Recognition of a MoaD/ThiS family protein by an antibody Fv

The surface that this antibody covers on its target, a bacterial MoaD/ThiS family protein, combines nonpolar strand residues, a border of charged side chains and a glycine-rich C-terminal tail. Each effect on binding described here comes from a calculated interface score rather than an experiment, and the structures are likewise computed.

Target sequence: MHIVVRLHGSFRVGRFREELRPYPEGTTAAQVVLDLDIPLNQPDIVIVNDERATLDRVLRDGDLLALFPLVAGG

Starting Fv: VH: EVKLEESGGGLVQPGGSMKLSCVASGFTYDDYSFNWVRQSPEKGLEWVAEIKHEDDKYVTYYAESVKGRFTISSDKSKRSVYLQMNNLRAEDTGIYFCSLTVYFYSYWGQGTLVTVSS VL: QAVVTQESALTTSPGETVTLTCRSSTGAIKSLKDANWVQEKPDHLFTGLIGGYGTRIPGVPARFSGSLIGDKAALTITGAQTDDEAIYFCALRLNNQWVFGGGTKLTVL

Computed backbone of the complex, before any changes:
Amino acid sequence: MHIVVRLHGSFRVGRFREELRPYPEGTTAAQVVLDLDIPLNQPDIVIVNDERATLDRVLRDGDLLALFPLVAGG
Amino acid sequence: EVKLEESGGGLVQPGGSMKLSCVASGFTYDDYSFNWVRQSPEKGLEWVAEIKHEDDKYVTYYAESVKGRFTISSDKSKRSVYLQMNNLRAEDTGIYFCSLTVYFYSYWGQGTLVTVSS
Amino acid sequence: QAVVTQESALTTSPGETVTLTCRSSTGAIKSLKDANWVQEKPDHLFTGLIGGYGTRIPGVPARFSGSLIGDKAALTITGAQTDDEAIYFCALRLNNQWVFGGGTKLTVL
Repeated sequence: MHIVVRLHGSFRVGRFREELRPYPEGTTAAQVVLDLDIPLNQPDIVIVNDERATLDRVLRDGDLLALFPLVAGG
Repeated sequence: EVKLEESGGGLVQPGGSMKLSCVASGFTYDDYSFNWVRQSPEKGLEWVAEIKHEDDKYVTYYAESVKGRFTISSDKSKRSVYLQMNNLRAEDTGIYFCSLTVYFYSYWGQGTLVTVSS
Repeated sequence: QAVVTQESALTTSPGETVTLTCRSSTGAIKSLKDANWVQEKPDHLFTGLIGGYGTRIPGVPARFSGSLIGDKAALTITGAQTDDEAIYFCALRLNNQWVFGGGTKLTVL
């Protein structure tokens, strides 16, 4: 399946702003975060399509995953 | 950690002009926008204007009551937002707050008083 | 013109759970994407509480939560404290404009 991954703030440094990425069926938001070499405690806001989600969200083909870091962590 | 400081308020006659400023600090994120919000005893809180981030081409929005009279602008290098107010009316009297939105979080300044009176 | 409607006043007691609501004149609120809650304390001290998608602003106590209840946005205070006595404003994004409600005066006795 393919997921659009959108990164915000410090998550963009050394990575990308938005990218279409292949993942196995049943991949969770947490597994995408780990694949991007982001510690699981750093995403503060997780959005899947127009909904707030948690890292245990099972993603579907064509989903947009947006990740926002802690504001205080700047 | 996010800090907003408004300035430029004061007493002005009807038909006059005034420029408000707001300096923001304590943030380094993208996806921010600035808003001006005013408060009066008669109308409570009233949103006035918004200017979006550079990534959104600095798009502006205005409340109907101020269109054509007020202009919001920003200066990224100074982390500042401005409100140019022209043809002021008594109904524009109030405390003007600068508000910063970063992602989905809003932060507020302490306000600056604008009094439009003969 | 769009109108955002809130209870004018509510009274609660320390330790109680209280819910404030926010309604749009333009129709049912179907998403919290653009539903914000702000607290006002004397004198004109505004503090953001809940941002879009019910997101608690950093530093805001966990007893404050934002939710969607039926057609309305809601702010719930679970275990109200005496220093929660304040005016609470809802703001909604309607037709590319922010519209504030009239505010709810919360009294904690």

HC and LC denote the antibody's heavy and light chains, each numbered sequentially rather than by an antibody convention. Residues without a chain label belong to the target. At the outset, HC Tyr103, HC Phe104 and HC Tyr105 of CDR-H3 cover a patch formed by His8, Ile45, Phe68, Pro69 and Val71. CDR-H1 meets the tail and Arg12, CDR-H2 meets Arg17, and CDR-L2 lies across Ile45, Ile47, Asp50 and Arg52. Each candidate is built from and compared with the reference, the best design so far.

The first candidate combines LC Lys33Ser with LC Thr55Arg and falls far behind in the prediction. Originally, LC Lys33 grazes Asp50, while LC Thr55 rests against Ile45 and Arg52 and hydrogen-bonds to the latter. The mutant yields no reliable model of the complex. A long cation beside Arg52 is a plausible liability, but the two mutations cannot be judged separately.

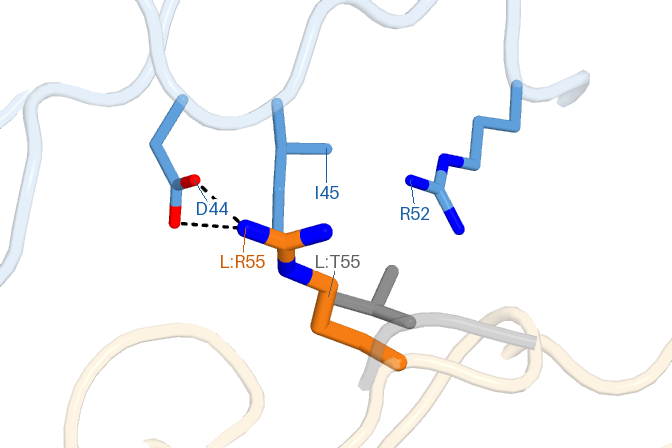
LC Thr55Arg near Asp44, Ile45 and Arg52, with the old side chain in gray, the new one in orange and target residues in blue. Each close-up shows one of several predicted models, with close polar atoms joined by dashes; the text follows the consensus of the predictions, so the two can differ.

With HC Tyr103His and HC Tyr107Phe, predicted affinity is essentially unchanged. The histidine keeps the tyrosine's contacts with Phe68 and Pro69 but gives up His8 and Val71, and HC position 107 loses a marginal contact with Val71. A smaller aromatic ring seems adequate at HC position 103. The starting design remains the reference.

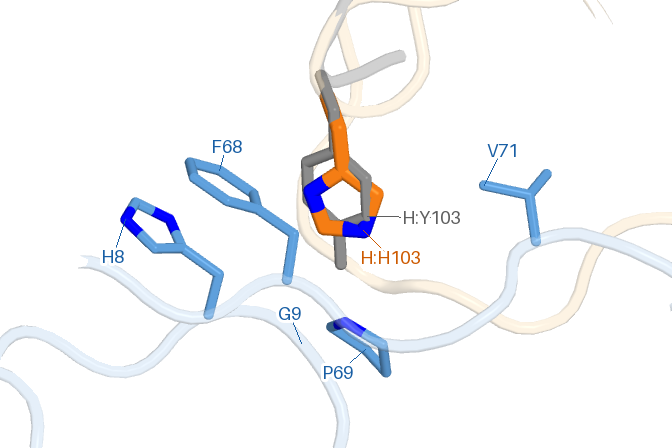
HC Tyr103His with His8, Phe68, Pro69 and Val71.

The pair HC Thr28Ser and HC Tyr29Glu is superior by the score and becomes the reference. The serine brushes Ala72, where the threonine had no lasting contact. The glutamate, like the tyrosine before it, lies against Val71 and hydrogen-bonds to the Ala72 backbone, so these interactions need no ring. Elsewhere, HC Asp55 settles against Arg17, but the HC Asp30 salt bridge to Arg12 disappears, as do the contacts of HC Asp31 and HC Tyr103 with His8. This mixed exchange does not readily explain the gain.

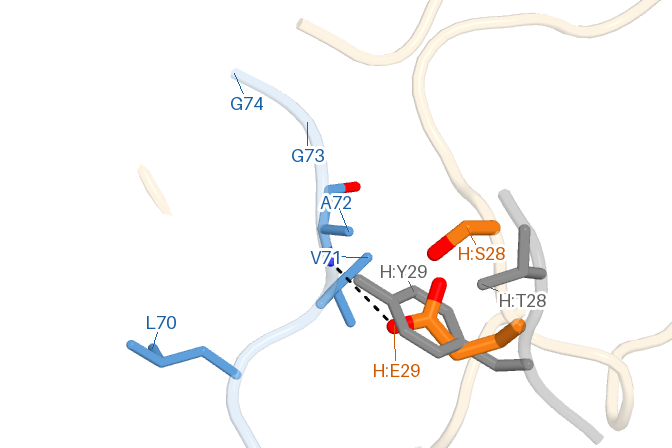
HC Thr28Ser and HC Tyr29Glu beside the target's tail, from Leu70 to Gly74.

Predicted affinity decreases sharply with HC Phe27Trp and LC Tyr53Asn. The tryptophan, like the phenylalanine, only skims the tail. The asparagine retains contact with Ile47 but loses the tyrosine's packing and hydrogen bond with Asp50. LC Ser31 also releases Asp50, and HC Asp55 loses its salt bridge to Arg12. The shorter side chain probably cannot span Ile47 and Asp50, although the tryptophan may share the blame.

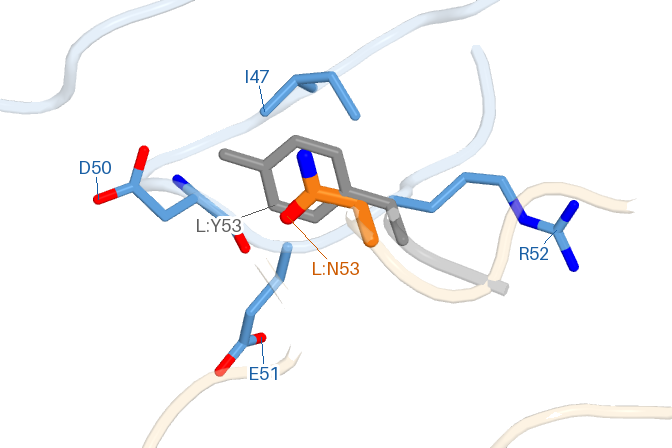
LC Tyr53Asn with Ile47, Asp50, Glu51 and Arg52.

HC Tyr105Arg alone comes out level with the reference in the prediction and is not retained. The tyrosine's hydrogen bond to Asp44 becomes a salt bridge, while its packing against Ile45 and Val71 is lost. HC Tyr103 gains a hydrogen bond to the Gly9 backbone. The new polar interactions appear roughly to repay the lost nonpolar contact.

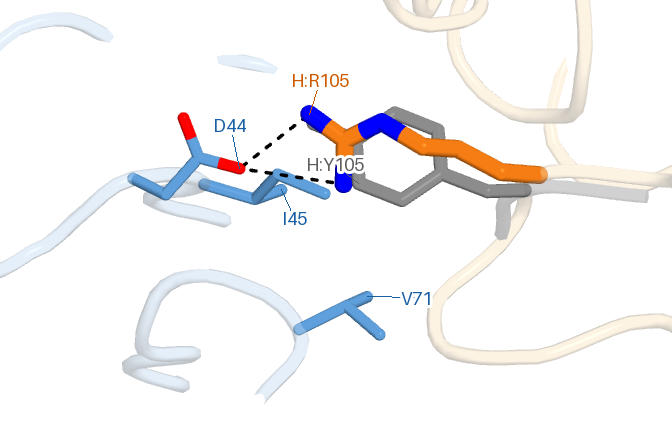
HC Tyr105Arg with Asp44, Ile45 and Val71.

When HC Tyr105Arg is joined by LC Thr55Val, the candidate is predicted to bind more tightly, and both mutations enter the reference. The arginine again pairs with Asp44, despite lying near the like charge of Arg52, and HC Tyr103 gains the Gly9 bond while leaving Val71. Valine has nearly the shape of threonine, with a methyl in place of the hydroxyl. It forfeits the hydrogen bond to Arg52 but still contacts that residue and Ile45. Since the arginine alone is neutral, valine makes the difference in this background, perhaps because a nonpolar group better suits Ile45 and the aliphatic stem of Arg52.

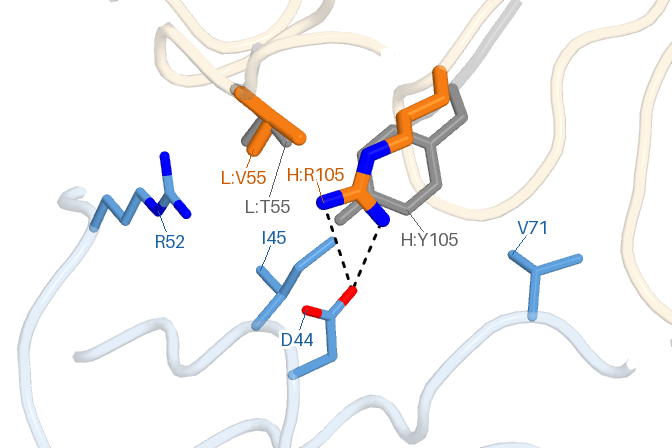
HC Tyr105Arg and LC Thr55Val with Asp44, Ile45, Arg52 and Val71.

A candidate carrying HC Gly26Leu and LC Ser31Glu is inferior by the score. Leucine turns the glycine's glancing contact with the tail into packing against Gly73. Glutamate, however, loses the serine's hydrogen bond to Asp50 and brings a negative charge near that carboxylate. LC Lys33 gains a salt bridge to Asp50, but HC Asp55 loses its bridges to Arg12 and Arg17. The cost may therefore arise on either side of the interface.

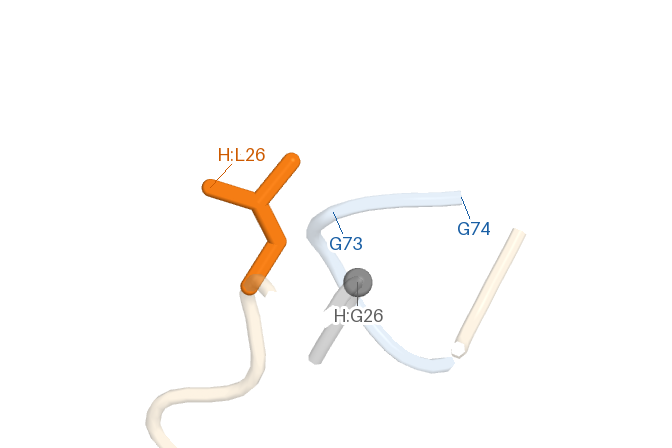
HC Gly26Leu beside Gly73 and Gly74.

HC Asp56Glu decreases predicted affinity. The aspartate forms a salt bridge with Arg17, whereas the glutamate makes no persistent contact with the target. As the charge is the same, the extra methylene probably carries the carboxylate out of position.

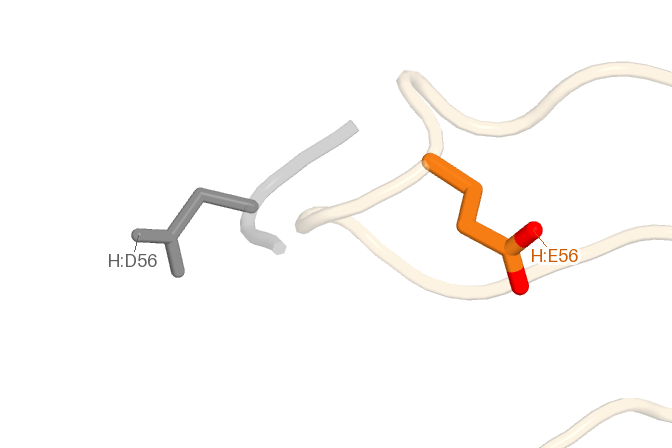
HC Asp56Glu, with the old binder laid onto the new pose and no target residue close enough to be drawn.

Combining HC Ser28Ala with HC Tyr103Phe makes no appreciable difference to the score, and the reference stands. HC position 28 moves from a light touch on Ala72 to a hydrogen bond between the two backbones. Phenylalanine lacks the tyrosine's bond to Gly9, but keeps Phe68 and Pro69 and adds His8 and Val71. The hydroxyl seems dispensable here, possibly because the other contacts compensate.

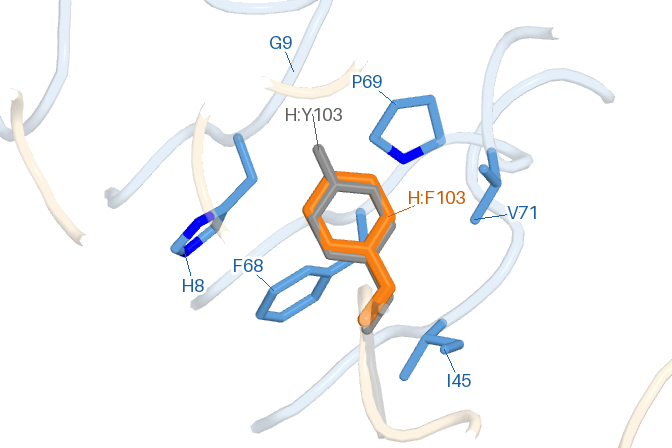
HC Tyr103Phe with His8, Gly9, Phe68, Pro69 and Val71.

The candidate with HC Gly26Gln and LC Val55Trp is predicted to bind much more weakly. Glutamine loses the glycine's faint contact with the tail, while tryptophan touches Ile45 and Arg52 just as valine does. These contacts do not account for so large a decline. The indole may be too bulky for the site, or the HC loop may need the flexibility of glycine.

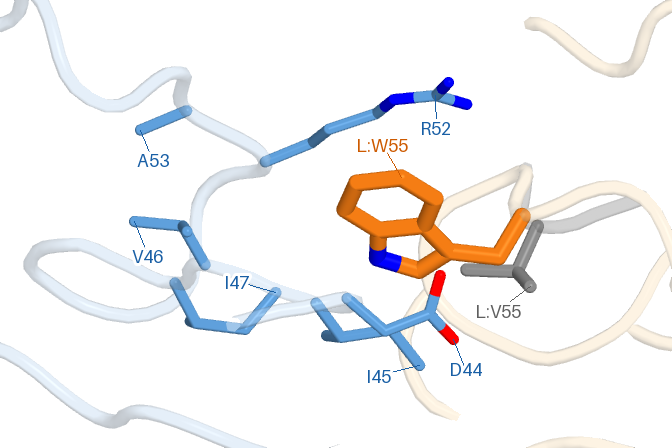
LC Val55Trp with Asp44, Ile45, Ile47 and Arg52.

HC Phe27Tyr together with HC Tyr103Asn comes out behind in the prediction. HC position 27 loses its slight contact with Val71 and Ala72. Asparagine touches Phe68 and Val71 but lacks the tyrosine's contact with Pro69 and its bond to Gly9, and HC Glu29 no longer bonds to Ala72. Unlike histidine and phenylalanine, asparagine offers no ring to lay against the proline, which may contribute to the decline.

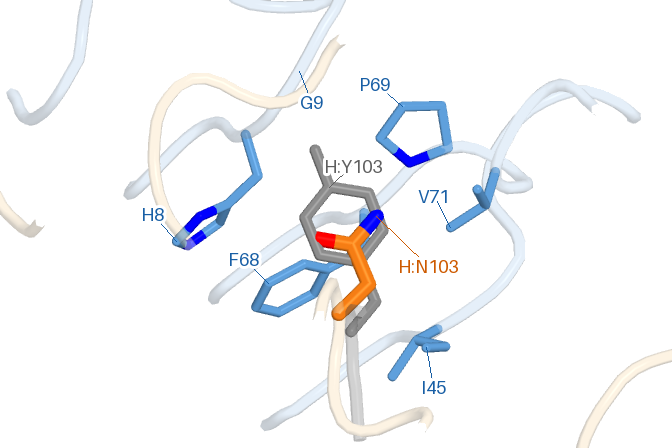
HC Tyr103Asn with Gly9, Phe68, Pro69 and Val71.

The single mutation HC Phe104Val is inferior by the score. Phenylalanine sits firmly against Ile45 and Phe68, which valine scarcely reaches. The hydrogen bonds from HC Tyr103 to Gly9 and from LC Ser31 to Asp50 also vanish. The ring apparently both fills the nonpolar patch and helps to position the surrounding loops.

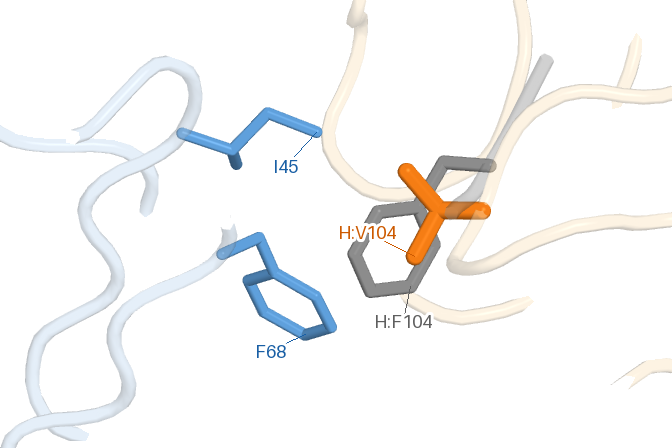
HC Phe104Val with Ile45 and Phe68.

With HC Phe104Pro and LC Val55Ile, predicted affinity decreases steeply. Both original residues contact Ile45, from neighboring sites at Phe68 and Arg52, but the mutant cannot be placed on the target with confidence. Proline removes the aromatic ring and constrains the CDR-H3 backbone, making it the likelier cause, although the isoleucine is not tested alone.

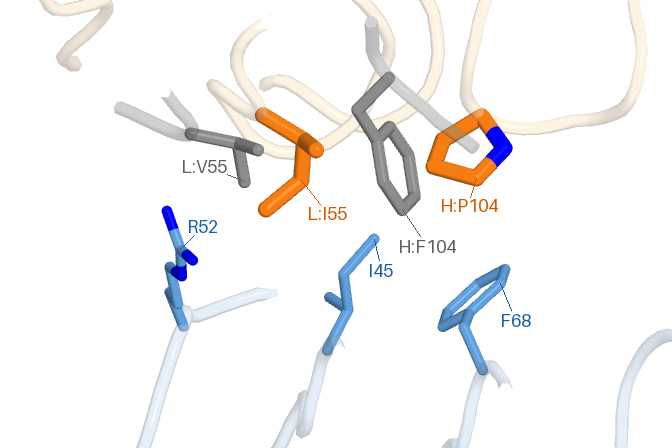
HC Phe104Pro and LC Val55Ile with Ile45, Arg52 and Phe68.

HC Asp31Glu increases predicted affinity and is carried into the reference. The aspartate forms a salt bridge with Arg12. Glutamate preserves it while also lying against His8 and hydrogen-bonding to it, and HC Glu54 takes over from HC Asp55 as another partner of Arg12. The same lengthening that costs a contact at HC position 56 here seems to let one side chain serve both target residues.

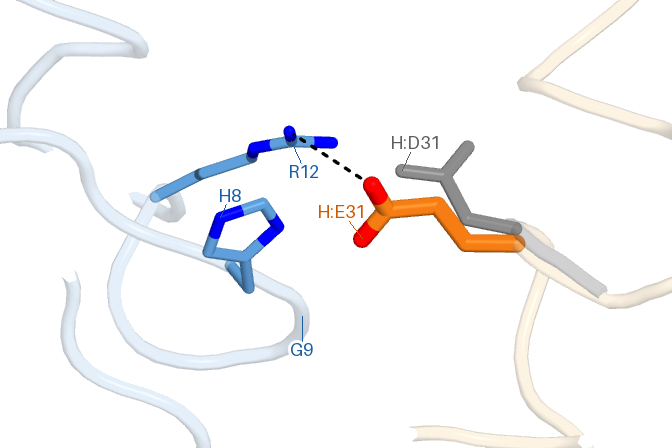
HC Asp31Glu with His8, Gly9 and Arg12.

On its own, HC Tyr103Thr leaves the design far behind in the prediction. Threonine touches Phe68 and Val71 but loses His8, Pro69 and the bond to Gly9. The changes extend to the tail, where HC Glu29 releases Ala72 and HC Val102 leaves Val71. This isolated mutation suggests that a broad side chain at HC position 103 supports the neighboring contacts as well as its own.

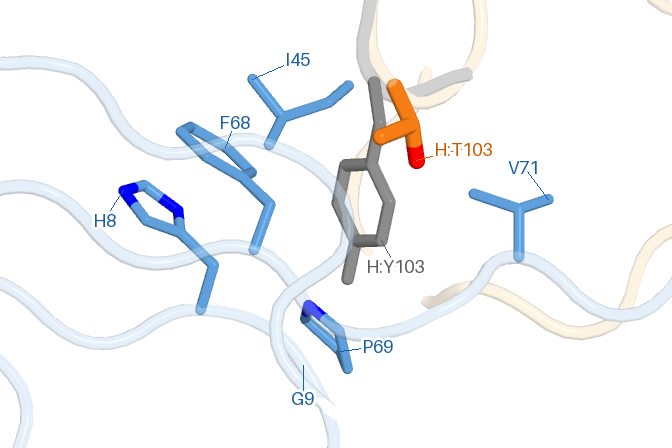
HC Tyr103Thr with His8, Gly9, Phe68, Pro69 and Val71.

The combination of HC Glu31Ser and LC Gly54Asp is markedly inferior by the score. No dependable binding pose emerges, so the explanation rests on the old contacts. Serine lacks the charge and reach with which glutamate engages Arg12 and His8. Aspartate might seem suited to Arg52, which LC Gly54 just touches, but it adds bulk and charge where there was no side chain. Either mutation could be responsible.

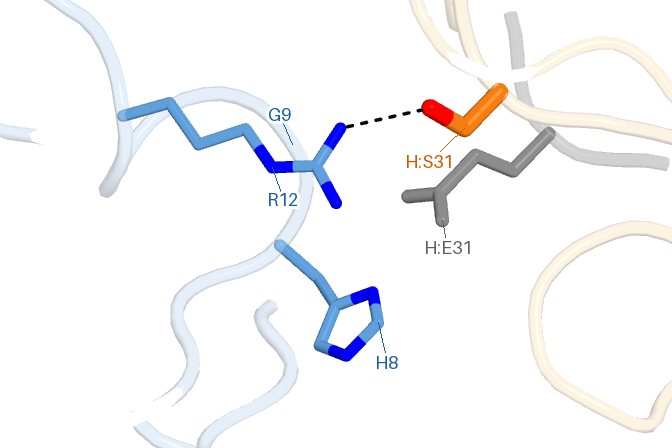
HC Glu31Ser with His8, Gly9 and Arg12.

With HC Phe104Ile, the Fv is predicted to bind far more weakly. Isoleucine keeps the contact with Ile45 but loses Phe68. HC Tyr103 also loses its bond to Gly9, and both LC Ser31 and LC Tyr53 lose theirs to Asp50. As with valine, hydrophobicity alone appears insufficient, and a branched aliphatic side chain is a poor substitute for the flat ring.

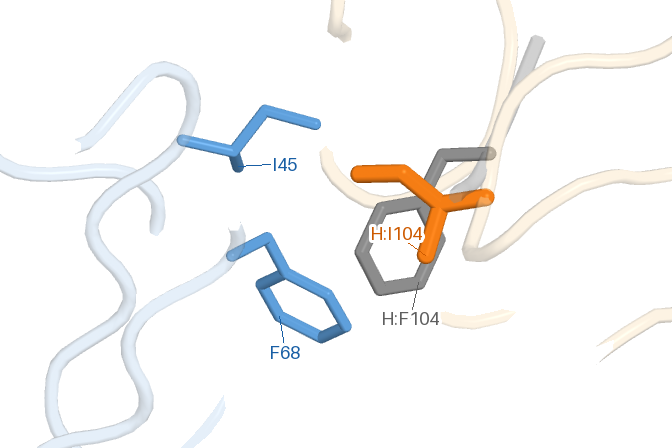
HC Phe104Ile with Ile45 and Phe68.

HC Gly26Ser paired with HC Tyr103Pro produces a large decrease in predicted affinity. The Fv shifts on the target, and serine loses the glycine's light contact with the tail. Of the tyrosine's partners, proline keeps only Phe68, while HC Glu29 parts from Ala72 and HC Glu31 no longer rests against His8. The pattern resembles that of threonine at HC position 103, though the serine may add to the effect.

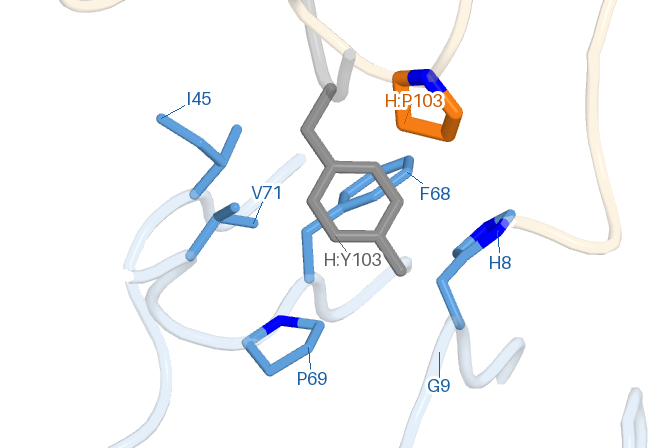
HC Tyr103Pro with His8, Gly9, Phe68, Pro69 and Val71.

The best design overall carries HC Thr28Ser, HC Tyr29Glu, HC Asp31Glu, HC Tyr105Arg and LC Thr55Val. It is far superior to the starting Fv by the score, and its interface is modelled with confidence.

Final Fv: VH: EVKLEESGGGLVQPGGSMKLSCVASGFSEDEYSFNWVRQSPEKGLEWVAEIKHEDDKYVTYYAESVKGRFTISSDKSKRSVYLQMNNLRAEDTGIYFCSLTVYFRSYWGQGTLVTVSS VL: QAVVTQESALTTSPGETVTLTCRSSTGAIKSLKDANWVQEKPDHLFTGLIGGYGVRIPGVPARFSGSLIGDKAALTITGAQTDDEAIYFCALRLNNQWVFGGGTKLTVL

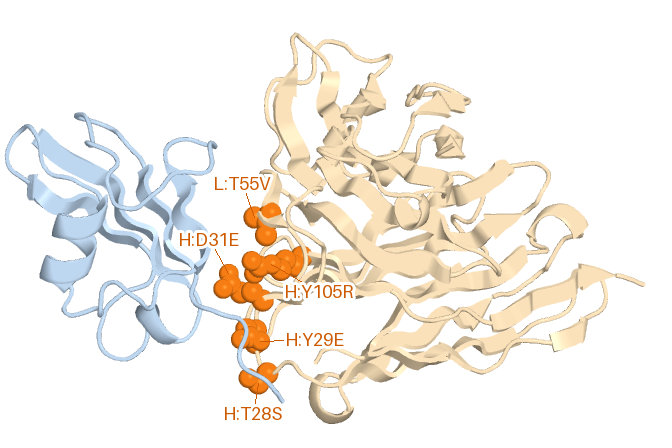
The final complex, with the target in pale blue, the binder in pale orange and the side chains that differ from the start as orange spheres.

For this target, the predictions favor an aromatic center: phenylalanine at HC position 104 against Ile45 and Phe68, and a ring at HC position 103 against Phe68 and Pro69, where tyrosine, phenylalanine and histidine all appear acceptable. Beside it, they favor a compact valine at LC position 55 over Ile45 and Arg52, with arginine at HC position 105 facing Asp44. The best design also retains LC Tyr53 and LC Ser31 as hydrogen-bond partners for Asp50, and holds the tail through HC Ser28, HC Glu29 and HC Val102.

At the basic edge, the predictions favor acidic side chains of matched length: glutamate at HC position 31 for His8 and Arg12, and aspartate at HC position 56, with HC Glu54 and HC Asp55 also pairing with Arg17. They most clearly disfavor small or branched aliphatic replacements for the rings at HC positions 103 and 104. Proline at those sites, larger residues at LC position 55 and any replacement of HC Gly26 also warrant caution, although that evidence comes only from paired mutations.